# Minibinder variants against an OmpR/PhoB-type domain-containing protein

The target was an OmpR/PhoB-type domain-containing protein from Sphingomonadales.

Target sequence: MLSNHNFIPDVTACFCPNCGCNLRESERLAYGNIVIDERGDLWFEGQPLLLTRCQHLIVEALVRAKGRGLTRSFLATIIGGEIYDQTISKYIQRARDSFRHIEPGFDQITSLRGFGAYRWECRTSL

Starting binder: NDYSFYLKLRIKRKMMDLVEDFVDELIDILDRMERKGIMSSRAVKIIKNLLFEFYDDSLKFINSL

Structure prediction before any mutation:
């Protein structure tokens, strides 16, 4: 278990006992033209990207997977267990639409046809 | 980048979540009524198109605040 309230030095996550925030694993991730900041907010091409909770969780999972494919079933578990597979594709498309308001040519969420999965494709900032 | 910027972002997200949850729940209800033969596919399509427009307009408005 990574949660530990004792004074034990360790390199794993440290959780606040009052709010439960991960003081260590909230680290900033910069992955090409997308950034997940320490607060968990998304920045695309240097601009804040506001997504709904479900869209945000999916996009963050895809970015943190760094190009590995994530199945619709796995993404459904991240959002909350009663989500059907077709619901995931709906959120993916809405997320794509939101990215396209910043970059009309956005193509960085790839469908892995035949696998029922998606991946984030890294691009450099323009 | 101050407190008011992040508070505004959080409020906007909560508003967008409420809209999305409402639209998605109603779409699920419409799909069930169509499958059970209670509503025609034409009626369901008309209502879904209105919901899609409401979703897009609402998110656009919330983002502009």
């Amino acid at each position: 278990m990574l949660s530990n309230h004792n004074f034990i030095p360790d390199v794993t996550a440290c959780f606040c006992p009052n709010c439960g925030c991960n003081l260590r694993e909230s680290e900033r991730l910069a992955y090409g033209n997308i950034v997940i900041d320490e607060r968990g907010d998304l920045w695309f091409e240097g601009q804040p990207l506001l997504l709904t909770r479900c869209q945000h969780l999916i996009v963050e999972a895809l970015v943190r997977a760094k190009g590995r494919g994530l199945t619709r079933s796995f993404l459904a578990t991240i959002i909350g267990g009663e989500i059907y597979d077709q619901t995931i594709s709906k959120y993916i498309q809405r997320a794509r639409d939101s990215f396209r308001h910043i970059e009309p040519g956005f193509d960085q969420i790839t469908s892995l046809r035949g696998f029922g999965a998606y991946r984030w494709e890294c691009r450099t900032s323009l | 980048n101050d407190y008011s910027f992040y508070l505004k972002l959080r409020i906007k997200r909560k508003m967008m979540d409420l809209v999305e949850d409402f639209v998605d729940e109603l779409i699920d209800i419409l799909d069930r009524m169509e499958r059970k033969g209670i509503m025609s596919s034409r009626a369901v399509k008309i209502i879904k198109n209105l919901l899609f427009e409401f979703y897009d307009d609402s998110l656009k408005f919330i983002n502009s605040l």

All structures and binding effects here were predicted rather than measured, so experiments might show otherwise.

## 1. F52E and D56S

Together, F52E and D56S were predicted to strengthen binding over the starting design. On binder helix 2, F52 had made no lasting contact with the target, whereas E52 formed a salt bridge with target R94. Position 56 stayed out of steady contact, so the new charge pair was the likelier cause, although it was not tested alone. Both substitutions were kept.

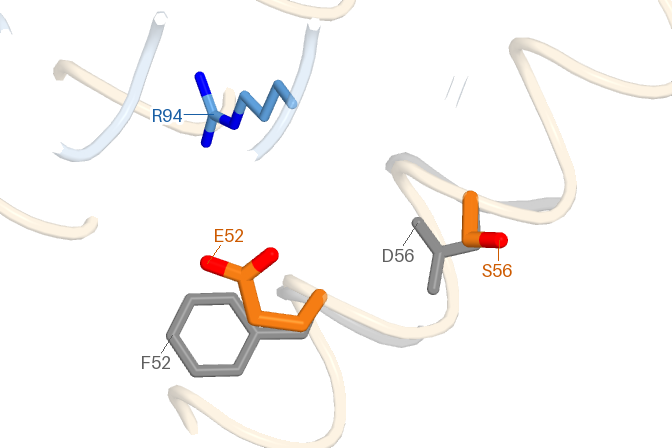
F52E and D56S with target R94, showing old side chains in gray, new ones in orange and target residues in blue. Throughout, dashed lines are the polar contacts of just the one model drawn; only those that persist from model to model count as bonds in the text.

## 2. L9R and Y55F

The combination of L9R and Y55F was predicted to be neutral and was not kept. On binder helix 1, L9 had only grazed target D41 and L50. R9 formed a salt bridge with D41, but binder R10 lost its own, and binder F5 left target W43 and P48. Lacking tyrosine's hydroxyl, F55 lost the hydrogen bond to target Q55, though it stayed against target R94 and added packing on target T52. Gains and losses may have cancelled.

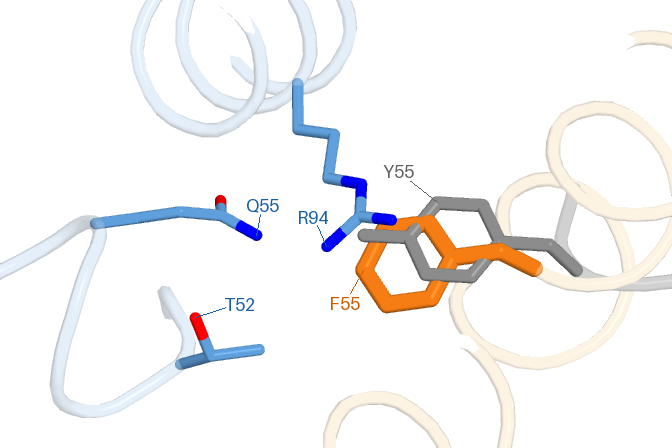
Y55F with target T52, Q55 and R94.

## 3. E20M and K60L

E20M with K60L was predicted to be strongly deleterious, and both were discarded. Binder E20 had hydrogen-bonded to target T52 and Q55, rested against T52 and Y91, and paired with R94; binder K60 had no persistent partner. The variant could not be placed reliably on the target. Losing the carboxylate at position 20, whose polar bonds methionine cannot replace, was the likelier problem.

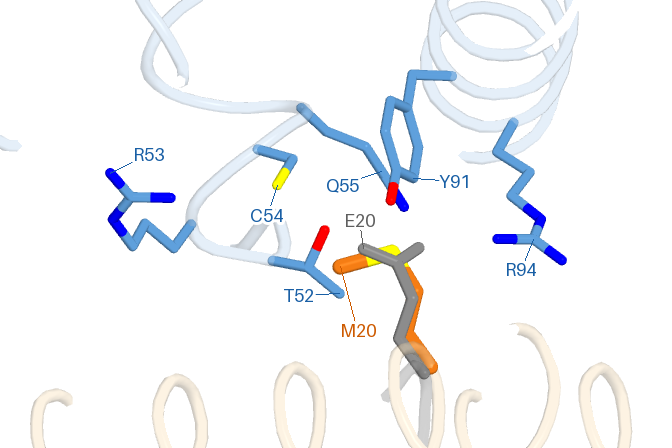
E20M overlaid on the earlier pose, with target T52, Q55, Y91 and R94.

## 4. I27E and M39I

Predicted binding strengthened with I27E and M39I, and both joined the best design so far. Binder I27 had only brushed target R94, while E27 formed a salt bridge with target K90. Position 39, in the binder's loop, made no steady contact before or after. Another acid facing this basic target helix probably accounted for the gain.

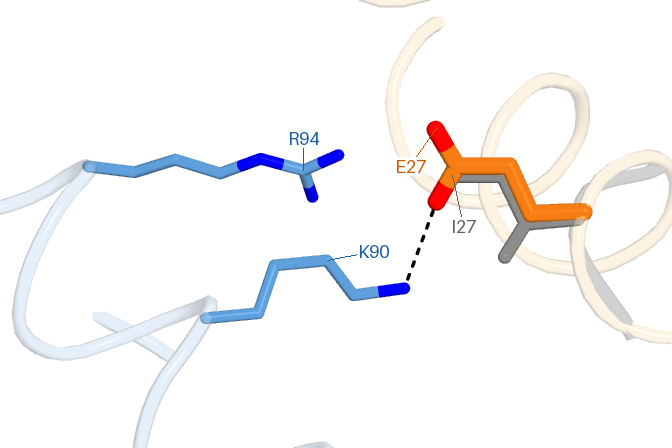
I27E with target K90 and R94, the old binder overlaid on the new pose.

## 5. E27S and Y55F

The variant carrying E27S and Y55F was predicted to bind more weakly and was dropped. Short, uncharged S27 hardly reached target K90, so that salt bridge disappeared. F55 again exchanged the hydrogen bond to target Q55 for packing against target T52. Since Y55F had been part of a neutral pair in variant 2, the missing acid seemed the more likely cause.

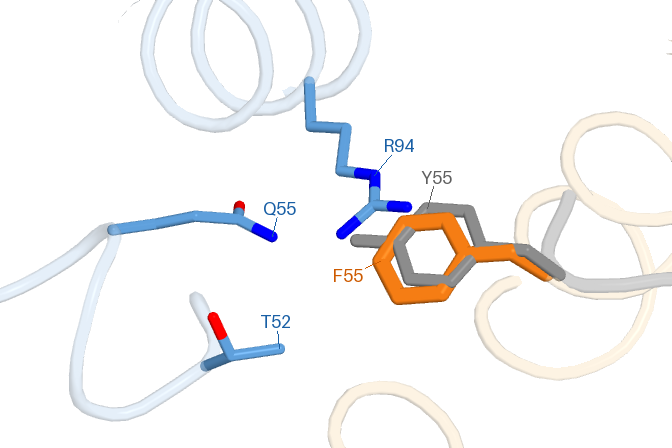
Y55F beside target T52, Q55 and R94.

## 6. E20S and Y55L

E20S and Y55L were jointly predicted to be deleterious, and neither was retained. S20 merely grazed target T52 and R94, losing glutamate's hydrogen bonds and salt bridge. L55 still lay against R94 but could not hydrogen-bond to target Q55. New contacts from binder helix 2 to target H101 and L50 apparently did not compensate.

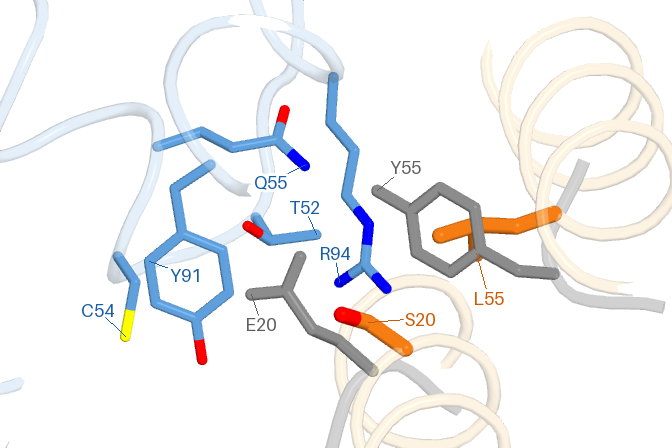
E20S and Y55L with target T52, Q55, Y91 and R94.

## 7. Y3L and F5Y

Introducing Y3L and F5Y left predicted binding about the same, so the best design so far stood. Near the binder's N-terminus, L3 lost a marginal contact with target C19, and Y5 gave up the packing of F5 against target W43 and P48. Binder R13 gained contact with target T52. The aromatic packing at position 5 thus appeared dispensable.

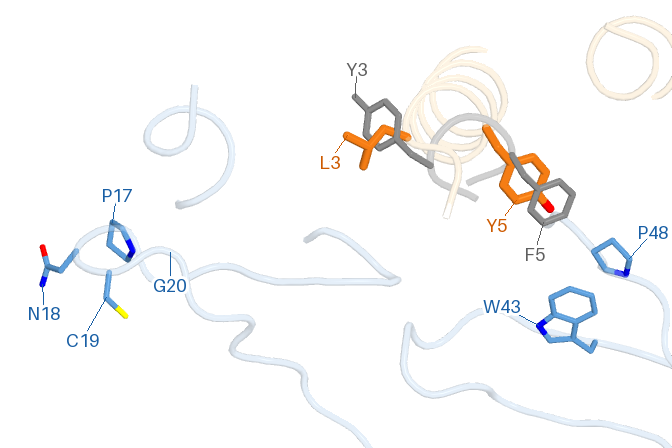
F5Y and Y3L with target C19, W43 and P48.

## 8. M16L and D17Q

M16L paired with D17Q was predicted to be beneficial, and both were carried forward. Like methionine, L16 sat against target L50, L51 and T52. Q17 preserved the hydrogen bond to the target R53 backbone but packed against T52 instead of R53.

The binder also shifted: its Y6 met target W43, its L9 met target P48, and its R13 traded a hydrogen bond to the target L51 backbone for a salt bridge with target D41. Helix 1 may have fitted the target loop better, but neither substitution could be credited alone.

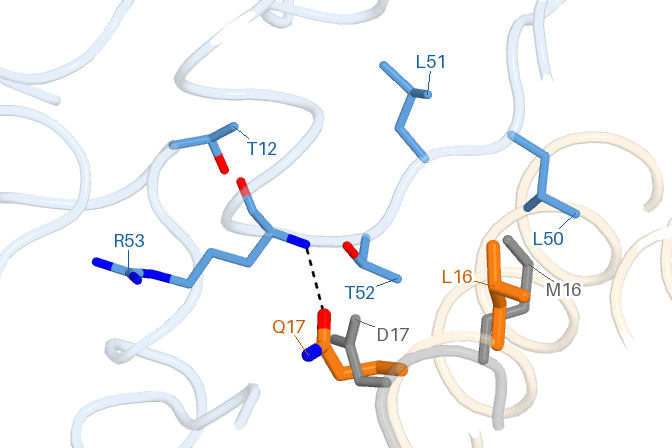
M16L and D17Q with target L50, L51, T52 and R53.

## 9. Q17D and L59I

Q17D and L59I were predicted to weaken binding and were set aside. D17 kept glutamine's contacts with target T52 and R53. On binder helix 2, L59 had rested against target D97, whereas β-branched I59 only skimmed target S98. Binder L16 also lost contact with T52, and binder E27 lost a salt bridge to target R94. Either substitution could have loosened the fit.

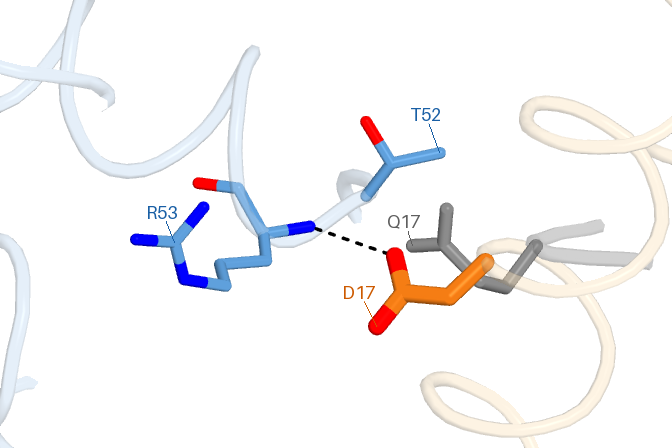
Q17D with target T52 and R53.

## 10. Q17Y and L59M

With Q17Y and L59M, predicted binding weakened sharply, and the pair was rejected. Y17 packed against target F15, T52 and R53 but lost the hydrogen bond to the R53 backbone. M59 left target D97 for glancing contacts with target L50, S98 and H101. Binder L16 and E20 also lost packing on target T52 and Y91, respectively. The added aromatic contacts seemed a poor exchange for these interactions.

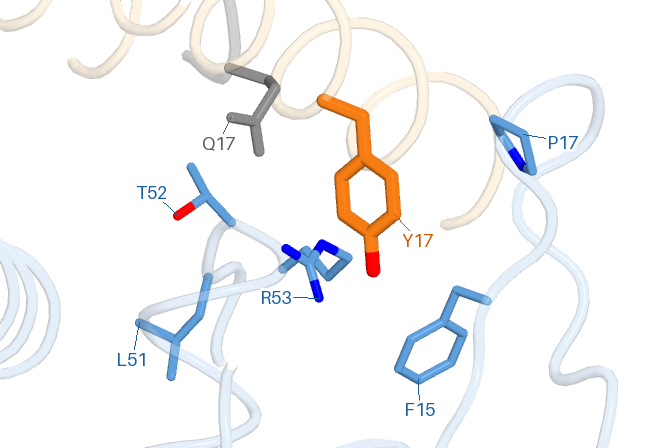
Q17Y with target F15, T52 and R53.

## 11. L9I and R10F

The prediction for L9I with R10F was neutral, and neither was adopted. I9 lay against target P48 just as leucine had, and position 10 had no stable partner as arginine or phenylalanine. Binder Y6 lost its contact with target W43 at no evident net cost, again suggesting a tolerant end of the interface.

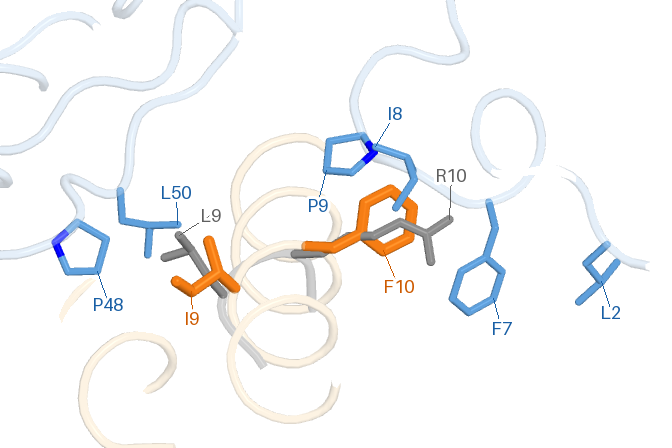
L9I and R10F with target residues including P48 and L50.

## 12. R10Q and N63A

R10Q and N63A made no appreciable difference to predicted binding and were not kept. Position 10 remained without a steady contact. Near the end of binder helix 2, A63 touched target H101 as asparagine had, so the amide appeared unnecessary there. Binder L59 gained packing against target S98.

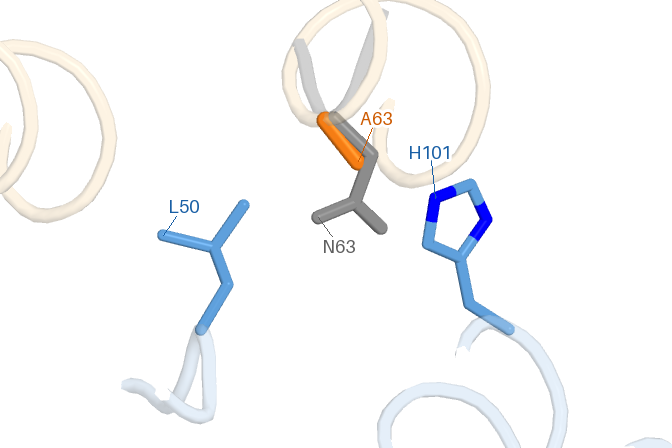
N63A with target L50 and H101.

## 13. L16K and Y55R

L16K combined with Y55R was predicted to weaken binding greatly, and the variant was discarded. No dependable binding mode emerged, so only the old contacts offered clues. Lysine would put a charge where binder L16 had met the largely nonpolar surface of target L50, L51 and T52. Arginine would replace a ring lying against target R94 with a like charge. Either could have been disruptive.

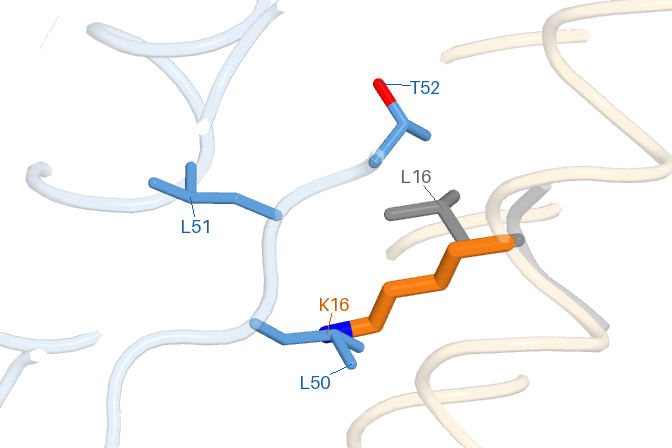
L16K overlaid on the earlier pose, with target L50, L51 and T52.

## 14. Q17P and D24F

For Q17P and D24F, the predicted effect was severely deleterious, and neither was retained. The variant's position on the target was uncertain. Proline could distort helix 1 and cannot reproduce the hydrogen bond from binder Q17 to the target R53 backbone. Phenylalanine would remove the salt bridges from binder D24 to target K90 and R94, along with its hydrogen bond to target Y91. These effects could not be separated.

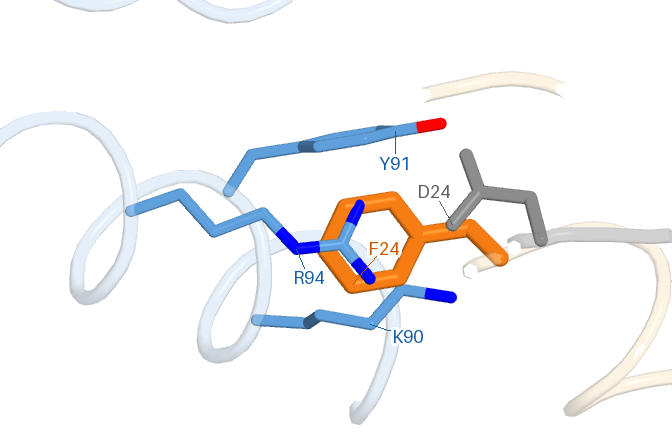
D24F overlaid on the earlier pose, with target K90, Y91 and R94.

## 15. R13I and Y55W

R13I and Y55W were predicted to be neutral, leaving the best design so far unchanged. I13 lost the salt bridge to target D41 and only brushed target L50 and L51, but binder R10 took over the pairing with D41. W55 replaced the hydrogen bond to target Q55 with packing across target T52, Q55 and R94. The neighboring arginine and larger ring may have offset the losses.

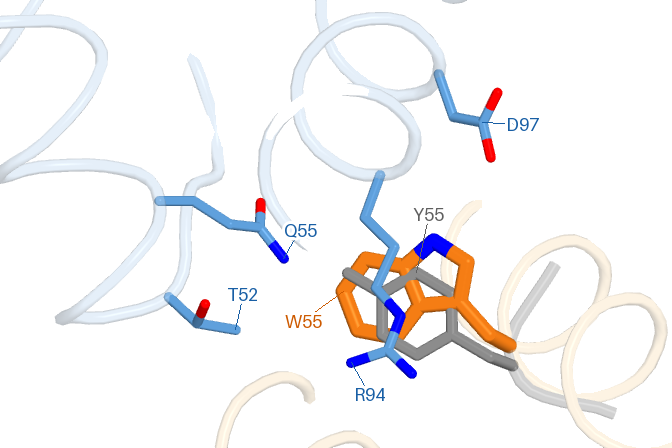
Y55W with target T52, Q55, R94 and D97.

## 16. R13K and L59I

R13K together with L59I was predicted to be deleterious and was not carried forward. K13 preserved the salt bridge to target D41 and added packing against target L50, while binder I62 lost its contact with L50. At position 59, packing moved from target D97 to S98. These small changes did not clearly explain the result. Variant 9 also contained L59I, which cast suspicion on isoleucine without isolating it.

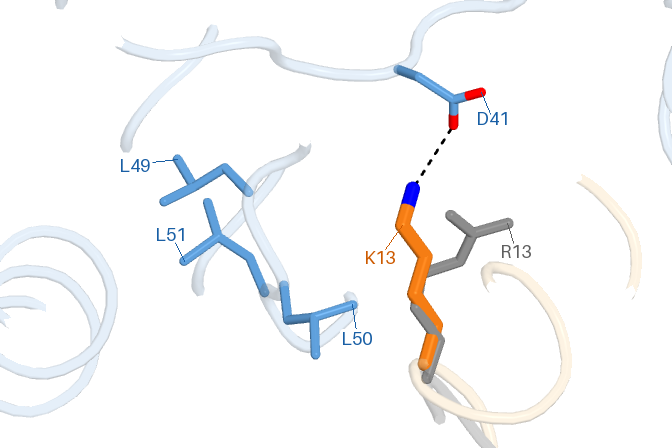
R13K with target D41, L49, L50 and L51.

## Final design

Variant 8 was the best overall, carrying M16L, D17Q, I27E, M39I, F52E and D56S. It was predicted to bind far better than the starting design, with a confidently modelled interface.

Final binder: NDYSFYLKLRIKRKMLQLVEDFVDELEDILDRMERKGIISSRAVKIIKNLLEEFYSDSLKFINSL

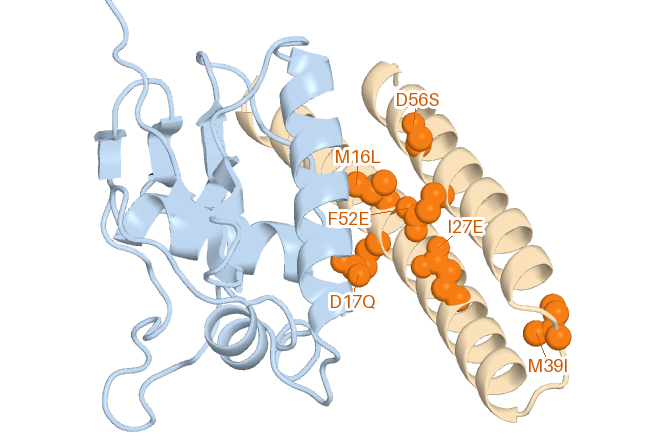
The final complex, with the target pale blue, the binder pale orange and side chains that differ from the start as orange spheres.

## What the predictions favored

Substitutions came in pairs, so preferences at single positions remained inferences. The clearest was for acidic binder residues facing target K90 and R94. Binder E20, D24, E27 and E52 all formed salt bridges there, with E20 also hydrogen-bonding to target T52 and Q55, and D24 to target Y91.

Along the target stretch from L50 to R53, the predictions favored a nonpolar residue such as leucine at binder position 16, beside a glutamine at 17 that hydrogen-bonded to the target backbone. An arginine at binder position 13 or 10 served to pair with target D41. On helix 2, an aromatic ring at 55 suited target R94, and leucine at 59 suited the surface at target D97. Binder positions 3, 5, 9, 10 and 63 appeared tolerant of the changes tried.

The predictions argued against removing the acids at binder positions 20, 24 or 27, placing positive charge at 16 or 55, putting proline or tyrosine at 17, and replacing L59 with isoleucine or methionine.